# Side-chain replacements in a minibinder against an HPt domain-containing protein

The target was an HPt domain-containing protein from Micrococcales.

Target sequence: MLCGFIRHYEAMLDQRVERLQRALSAQDHEDWMDAVLSLKTSSAMAGAQALSTLAARLQEDFAKRPPAPVHWPPMERLAEIMEKLRRLAAETARQLQVFVQQVAGVI

Starting binder sequence: MLTKKERKKRLKRLEKELIALIEDIKKYLENEEENFEELVAANARFFKTFAIAVKSGMSKKTLKKIAKAYVKIASKYAN

The two are predicted to dock like this:
């Protein structure tokens, strides 16, 4: 049950990060805001502090901007953001796998 | 090293902490934006404390009860 919750978060994490990339590629501000909220909320519940903090900051930054892509951060900055998100997601997944290994034999 | 009484007391303390964290998380979720940092920290501490409870030999029955209570509130807001 608890392990299932964590395994589900881990399994969806790559999809959530790639949804952000797809929203940027589609120049879809609304989809990006939905995707960042989903990442923020799920990461907070998984106790993933670095990922949830970054998602919250991105949510705030993009919420302040007009939706048109001309008002978004430059392409190089967006690429840096996505690289950081992917790196943190991989680190988070590794940490959650350790937790599951510690508790799975008991519950 | 620990006596039977001391181990039982420690396990009771861990159980109380886990239950208190679940109640804190439920409360923080009522105003998630205002309590975001607290919500994240409480969830992180819950998982750390749960792993300590497992290592400390808390009964499987008690661990499952706590885990079920946590997932009930977390599933509502994370999925």
């Amino acid at each position: 049950m608890l392990c299932g919750f964590i395994r589900h978060y881990e399994a969806m994490l790559d999809q959530r990060v790639e949804r952000l990339q797809r929203a940027l590629s589609a120049q879809d501000h609304e989809d990006w805001m939905d995707a960042v909220l989903s990442l923020k909320t799920s990461s907070a519940m998984a106790g993933a502090q670095a990922l949830s903090t970054l998602a919250a900051r991105l949510q705030e930054d993009f919420a302040k901007r007009p939706p048109a892509p001309v008002h978004w951060p430059p392409m190089e900055r967006l690429a840096e953001i996505m690289e950081k998100l992917r790196r943190l997601a991989a680190e988070t997944a590794r940490q959650l796998q350790v937790f599951v290994q510690q508790v799975a034999g008991v519950i | 090293m620990l006596t039977k009484k001391e181990r039982k007391k420690r396990l009771k303390r861990l159980e109380k902490e886990l239950i208190a964290l679940i109640e804190d998380i439920k409360k923080y979720l009522e105003n998630e934006e205002e309590n975001f940092e607290e919500l994240v920290a409480a969830n992180a501490r819950f998982f750390k404390t749960f792993a300590i409870a497992v290592k400390s030999g808390m009964s499987k029955k008690t661990l499952k009860k706590i885990a079920k209570a946590y997932v009930k509130i977390a599933s509502k807001y994370a999925n």

All structures and binding outcomes described here were computed predictions, and none was measured in an experiment.

## 1. L29I/Y70L

L29I/Y70L left predicted affinity about level with the starting baseline and was not kept. In binder helix 3, Y70 had rested against target L2 and F5 and hydrogen-bonded to the M45 backbone. Leucine lost that bond, and I29 in helix 1 only grazed target M45. New contacts elsewhere, including binder A74 with target M45, may have compensated.

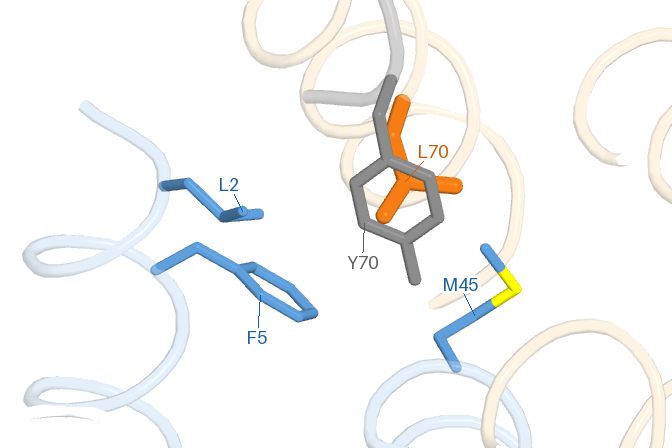
Y70L is shown with the old side chain in gray, the new one in orange, and target L2, F5 and M45 in blue. The close-ups each come from a single predicted structure, whose polar contacts are dashed; the text follows the consensus of the predictions, so the two can differ.

## 2. N43I/Y77H

N43I/Y77H was predicted to stabilize the complex and became the baseline. In binder helix 2, position 43 gave up a hydrogen bond to the target A44 backbone but stayed against M45. Binder H77 lightly touched target T41 and M45, where tyrosine had made no lasting contact. Isoleucine plausibly suited the nonpolar methionine better than an amide did, although neither replacement was tested alone.

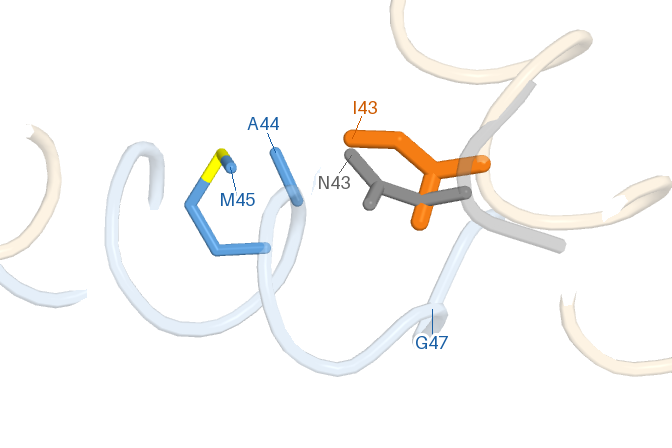
N43I is shown with target A44, M45 and G47.

## 3. A44E/A67D/A74L

With A44E/A67D/A74L, predicted affinity fell steeply, and the baseline stood. The binder alanines had faced target Q49, L2, and the F5/M45 pair, respectively. The new binder could not be placed reliably, so its contacts offered no explanation. A charge beside target L2 or crowding near F5 were possible causes.

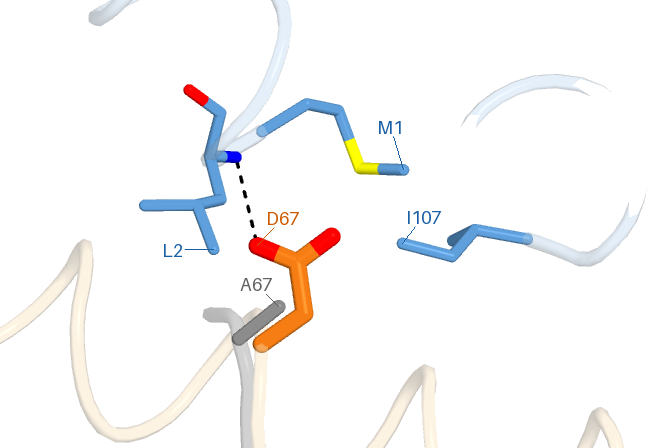
A67D is shown with target M1, L2 and I107.

## 4. E32N/L63I

E32N/L63I scored alongside the baseline and was set aside. Binder position 32 lost its faint contact with target T41, while I63 in helix 3 reached target V106 as well as I107. Exchanging one aliphatic side chain for its isomer apparently preserved the character of this patch.

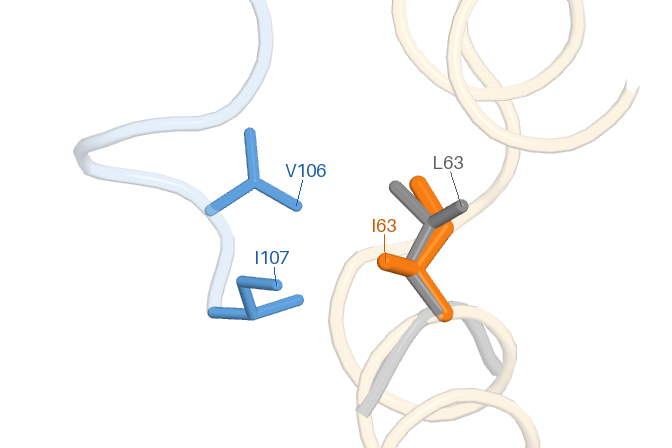
L63I is shown with target V106 and I107.

## 5. I19K/A51L/A67S

Predicted affinity rose with I19K/A51L/A67S, and all three replacements were carried forward. Binder position 51, in helix 2, shifted its contact from target F99 to Q102. Binder S67 brushed target M1, L2 and I107, whereas alanine had sat firmly against L2. Position 19 stayed off the interface. These modest changes did not clearly explain the gain.

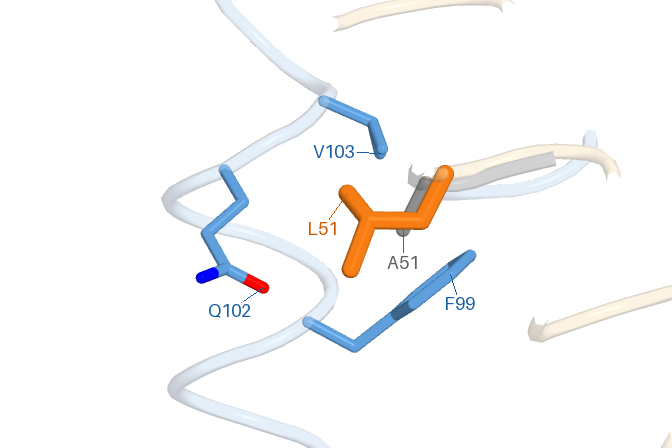
A51L is shown with target F99, Q102 and V103.

## 6. I43L/K68V/A78W

I43L/K68V/A78W was predicted to destabilize the complex severely and was dropped. Binder L43 kept isoleucine's partners, but V68 lost target M1. In the binder's terminal loop, A78 had only skimmed target M45, while tryptophan spread over F5, H8, Y9, R16 and S42. The broader contact may have carried a cost, such as shielding polar groups from water.

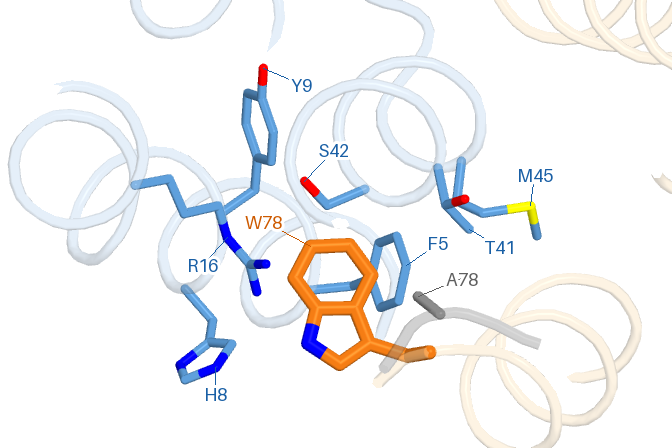
A78W is shown with target F5, H8, Y9, R16 and S42, among others.

## 7. F36D/V40Q

F36D/V40Q scored below the baseline and was not adopted. In binder helix 2, the F36 ring had covered target K40, S52 and A56, whereas aspartate offered only a salt bridge to K40. Binder Q40 stayed against target Q49 and added a hydrogen bond to S52. Because such polar interactions compete with water, they may not have repaid the lost ring packing.

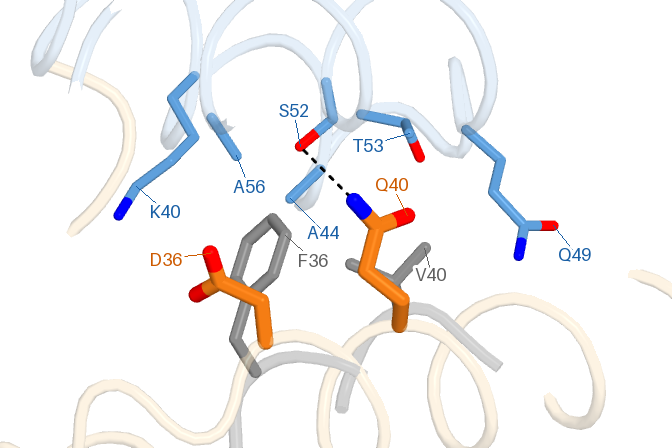
F36D/V40Q is shown with target K40, A44, Q49, S52, T53 and A56.

## 8. I43V/K55Q

I43V/K55Q made little difference to predicted affinity, and the baseline remained. The shorter V43 held target M45 but lost A44, while binder L39 gained contact with M45, perhaps offsetting the missing methyl group. Binder position 55 lost only a marginal contact with target Q102.

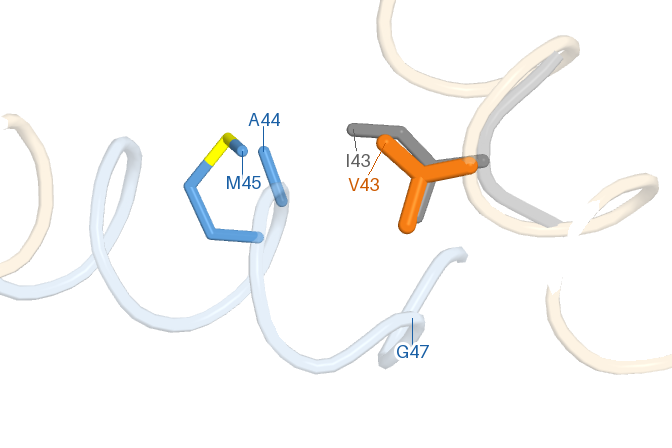
I43V is shown with target A44, M45 and G47.

## 9. I43V/S56A

I43V/S56A scored about even with the baseline and was not retained. Binder V43 and L39 again shared target M45, and binder position 56 made no persistent contact as either residue. The repeated result suggested that valine was an adequate substitute for isoleucine here.

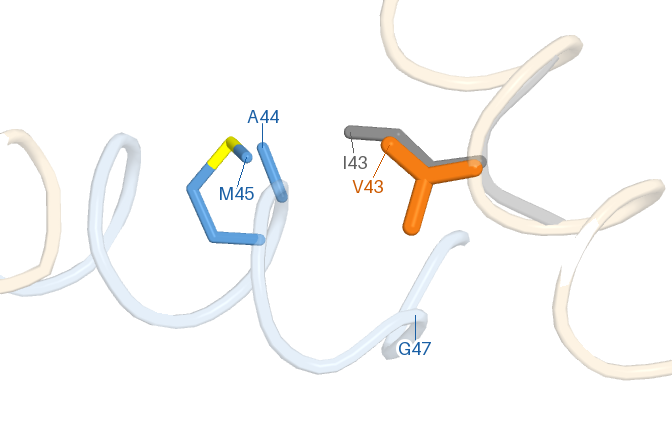
I43V is drawn beside target A44, M45 and G47.

## 10. V40N/A41K/K64L

Predicted affinity held steady with V40N/A41K/K64L, leaving the baseline in place. Binder N40 remained against target Q49 and added a backbone hydrogen bond to it, while K41, like alanine, scarcely reached Q49. Binder L64 met target I107 as lysine had. The largely unchanged partners may explain the neutral result.

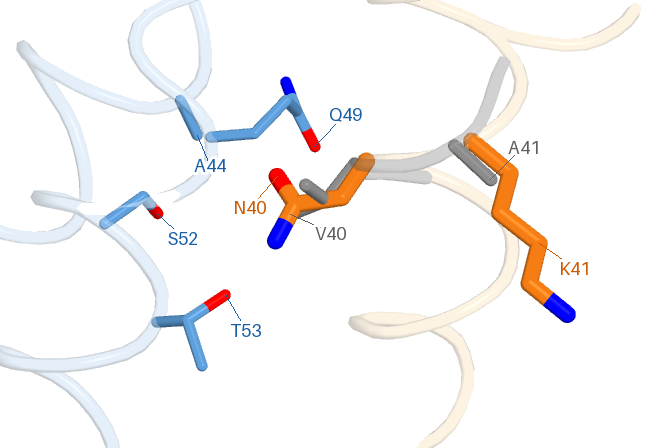
V40N/A41K is shown with target A44, Q49, S52 and T53.

## 11. F36E/I43G/A78V

F36E/I43G/A78V was predicted to destabilize the complex and was discarded. Binder E36 formed a salt bridge with target K40 and still reached A56, but lost S52. Binder G43 had no side chain to lay against target M45, while V78 gained packing with F5, S42 and M45. A second decline with an acid at position 36 suggested a preference for the ring, though glycine could also have weakened helix 2.

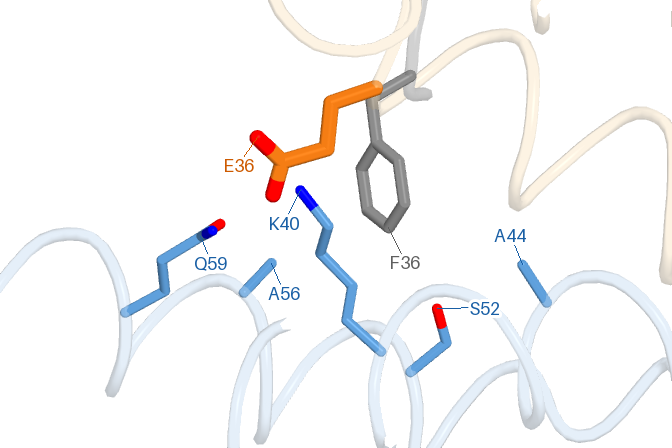
F36E is shown with target K40, A44, S52, A56 and Q59.

## 12. F47M/F50V/K68L

F47M/F50V/K68L scored roughly level with the baseline and was not kept. In binder helix 2, M47 preserved phenylalanine's contacts with target L2, I6 and F99, losing A46 and G47. Binder V50 lost target V103 and only grazed L2 and I107, and L68 lost M1. Flexible, nonpolar methionine seemed able to stand in for the ring at position 47.

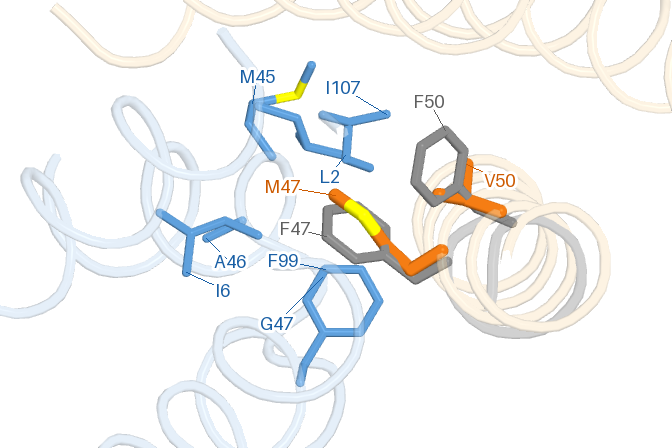
F47M/F50V is shown with target L2, I6, F99 and I107, among others.

## 13. K68R/A74H/N79M

Predicted affinity fell with K68R/A74H/N79M, so the baseline stayed. Binder R68 still met target M1, and H74 still met F5 and M45, but binder L29 and Y70 lost their packing against M45. Binder position 79 also lost a backbone hydrogen bond to target R16. The larger histidine may have displaced its neighbours, although its effect was not isolated.

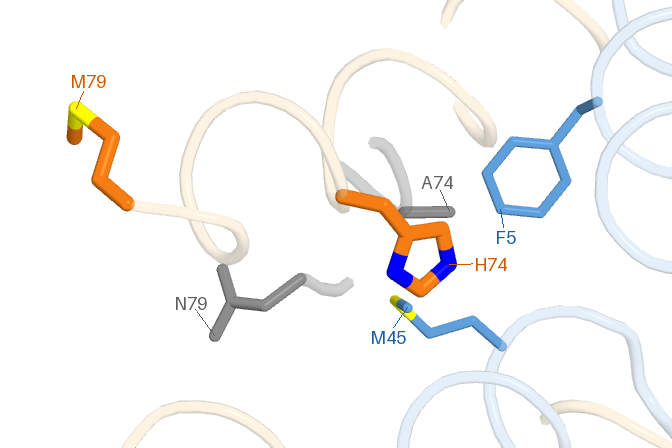
A74H/N79M is shown with target F5 and M45.

## 14. V40T/F47N/S75F

V40T/F47N/S75F scored far below the baseline and was dropped. Binder N47 hydrogen-bonded to the target A46 backbone and kept F99, but lost L2 and I6. Binder position 40 moved from target Q49 to A44, and position 75 stayed marginal to F5. Since methionine had been tolerated at 47, a short polar group in this hydrophobic patch was the likeliest cause.

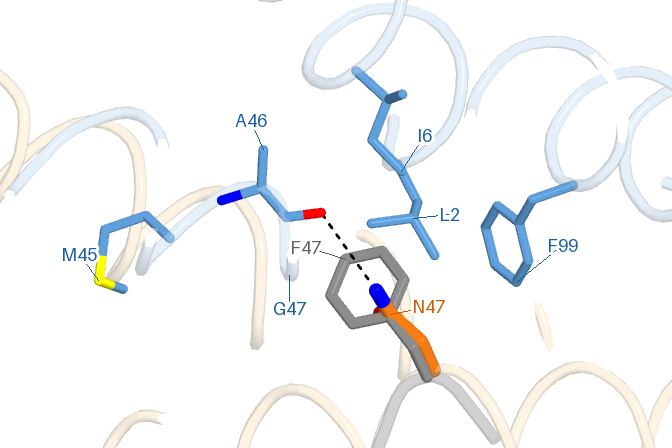
F47N is shown with target L2, I6, M45, A46, G47 and F99.

## 15. V40M/S67V/A78H

V40M/S67V/A78H was predicted to destabilize the complex greatly and was not adopted. Binder M40 extended from target Q49 to A44 and S52, and H78 lay against target F5. Binder V67 pressed more closely than serine on target M1 and L2, while V71, a helical turn away, lost both. Crowding at position 67 or 78 could have outweighed the added contacts.

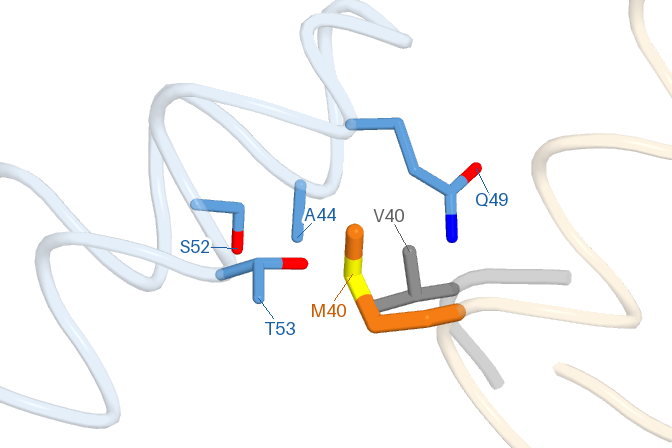
V40M is shown with target A44, Q49, S52 and T53.

## 16. E17K/E32L/V40Q

E17K/E32L/V40Q scored above the baseline and replaced it. Binder L32 settled against target T41, which glutamate had only brushed. Binder Q40 kept target Q49 and hydrogen-bonded to S52 and T53, whose hydroxyl groups suit an amide. K17 stayed off the interface, while the backbones of binder H77 and A78 gained hydrogen bonds to target T41 and R16, respectively. The presence of V40Q here pointed to F36D as the liability in design 7, without establishing which replacement produced this gain.

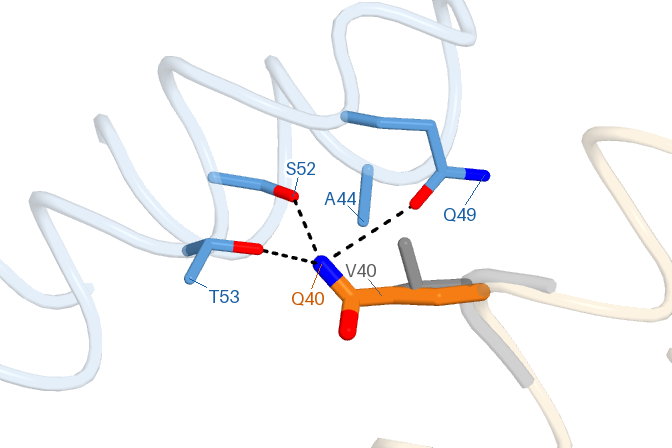
V40Q is shown with target A44, Q49, S52 and T53.

## The resulting binder

Design 16 was the best overall, with predicted affinity far above the start and a confidently modelled interface. It carried E17K/I19K/E32L/V40Q/N43I/A51L/A67S/Y77H.

Final binder sequence: MLTKKERKKRLKRLEKKLKALIEDIKKYLENLEENFEELQAAIARFFKTFLIAVKSGMSKKTLKKISKAYVKIASKHAN

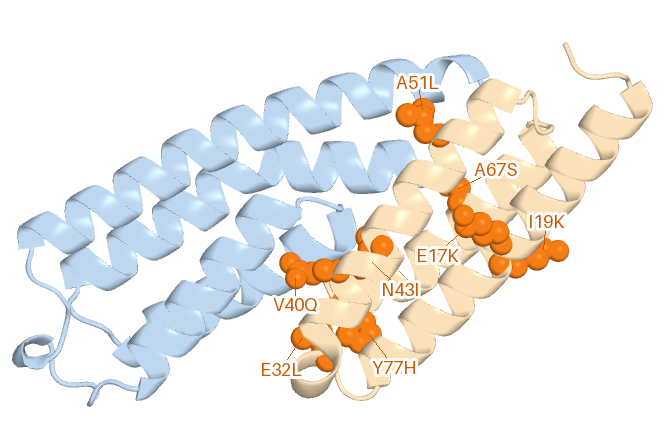
The whole final complex is shown with the target in pale blue, the binder in pale orange, and side chains that differ from the start as orange spheres.

## What the predictions favored

Binder helices 2 and 3 carried most of the interface. Because replacements always came in groups, the preferences at single positions remained inferences.

The predictions favored a large nonpolar side chain, phenylalanine or methionine, at binder position 47 against target L2, I6 and F99. They also favored phenylalanine at 36 across target K40, S52 and A56, and isoleucine or valine at 43 against target M45. Around this core, the best design placed leucine at 32 against target T41, leucine at 51 against Q102, and glutamine at 40 within hydrogen-bonding reach of S52 and T53. The binder's rings at 50 and 70 contacted the target but could give way to smaller aliphatic groups.

Small residues fared best along helix 3 and the following loop, with alanine or serine at 67 and alanine at 74 and 78. The predictions argued against added bulk at those positions, an acid at 36 or 67, glycine and possibly leucine at 43, and a short polar side chain at 47, even where such replacements created new contacts.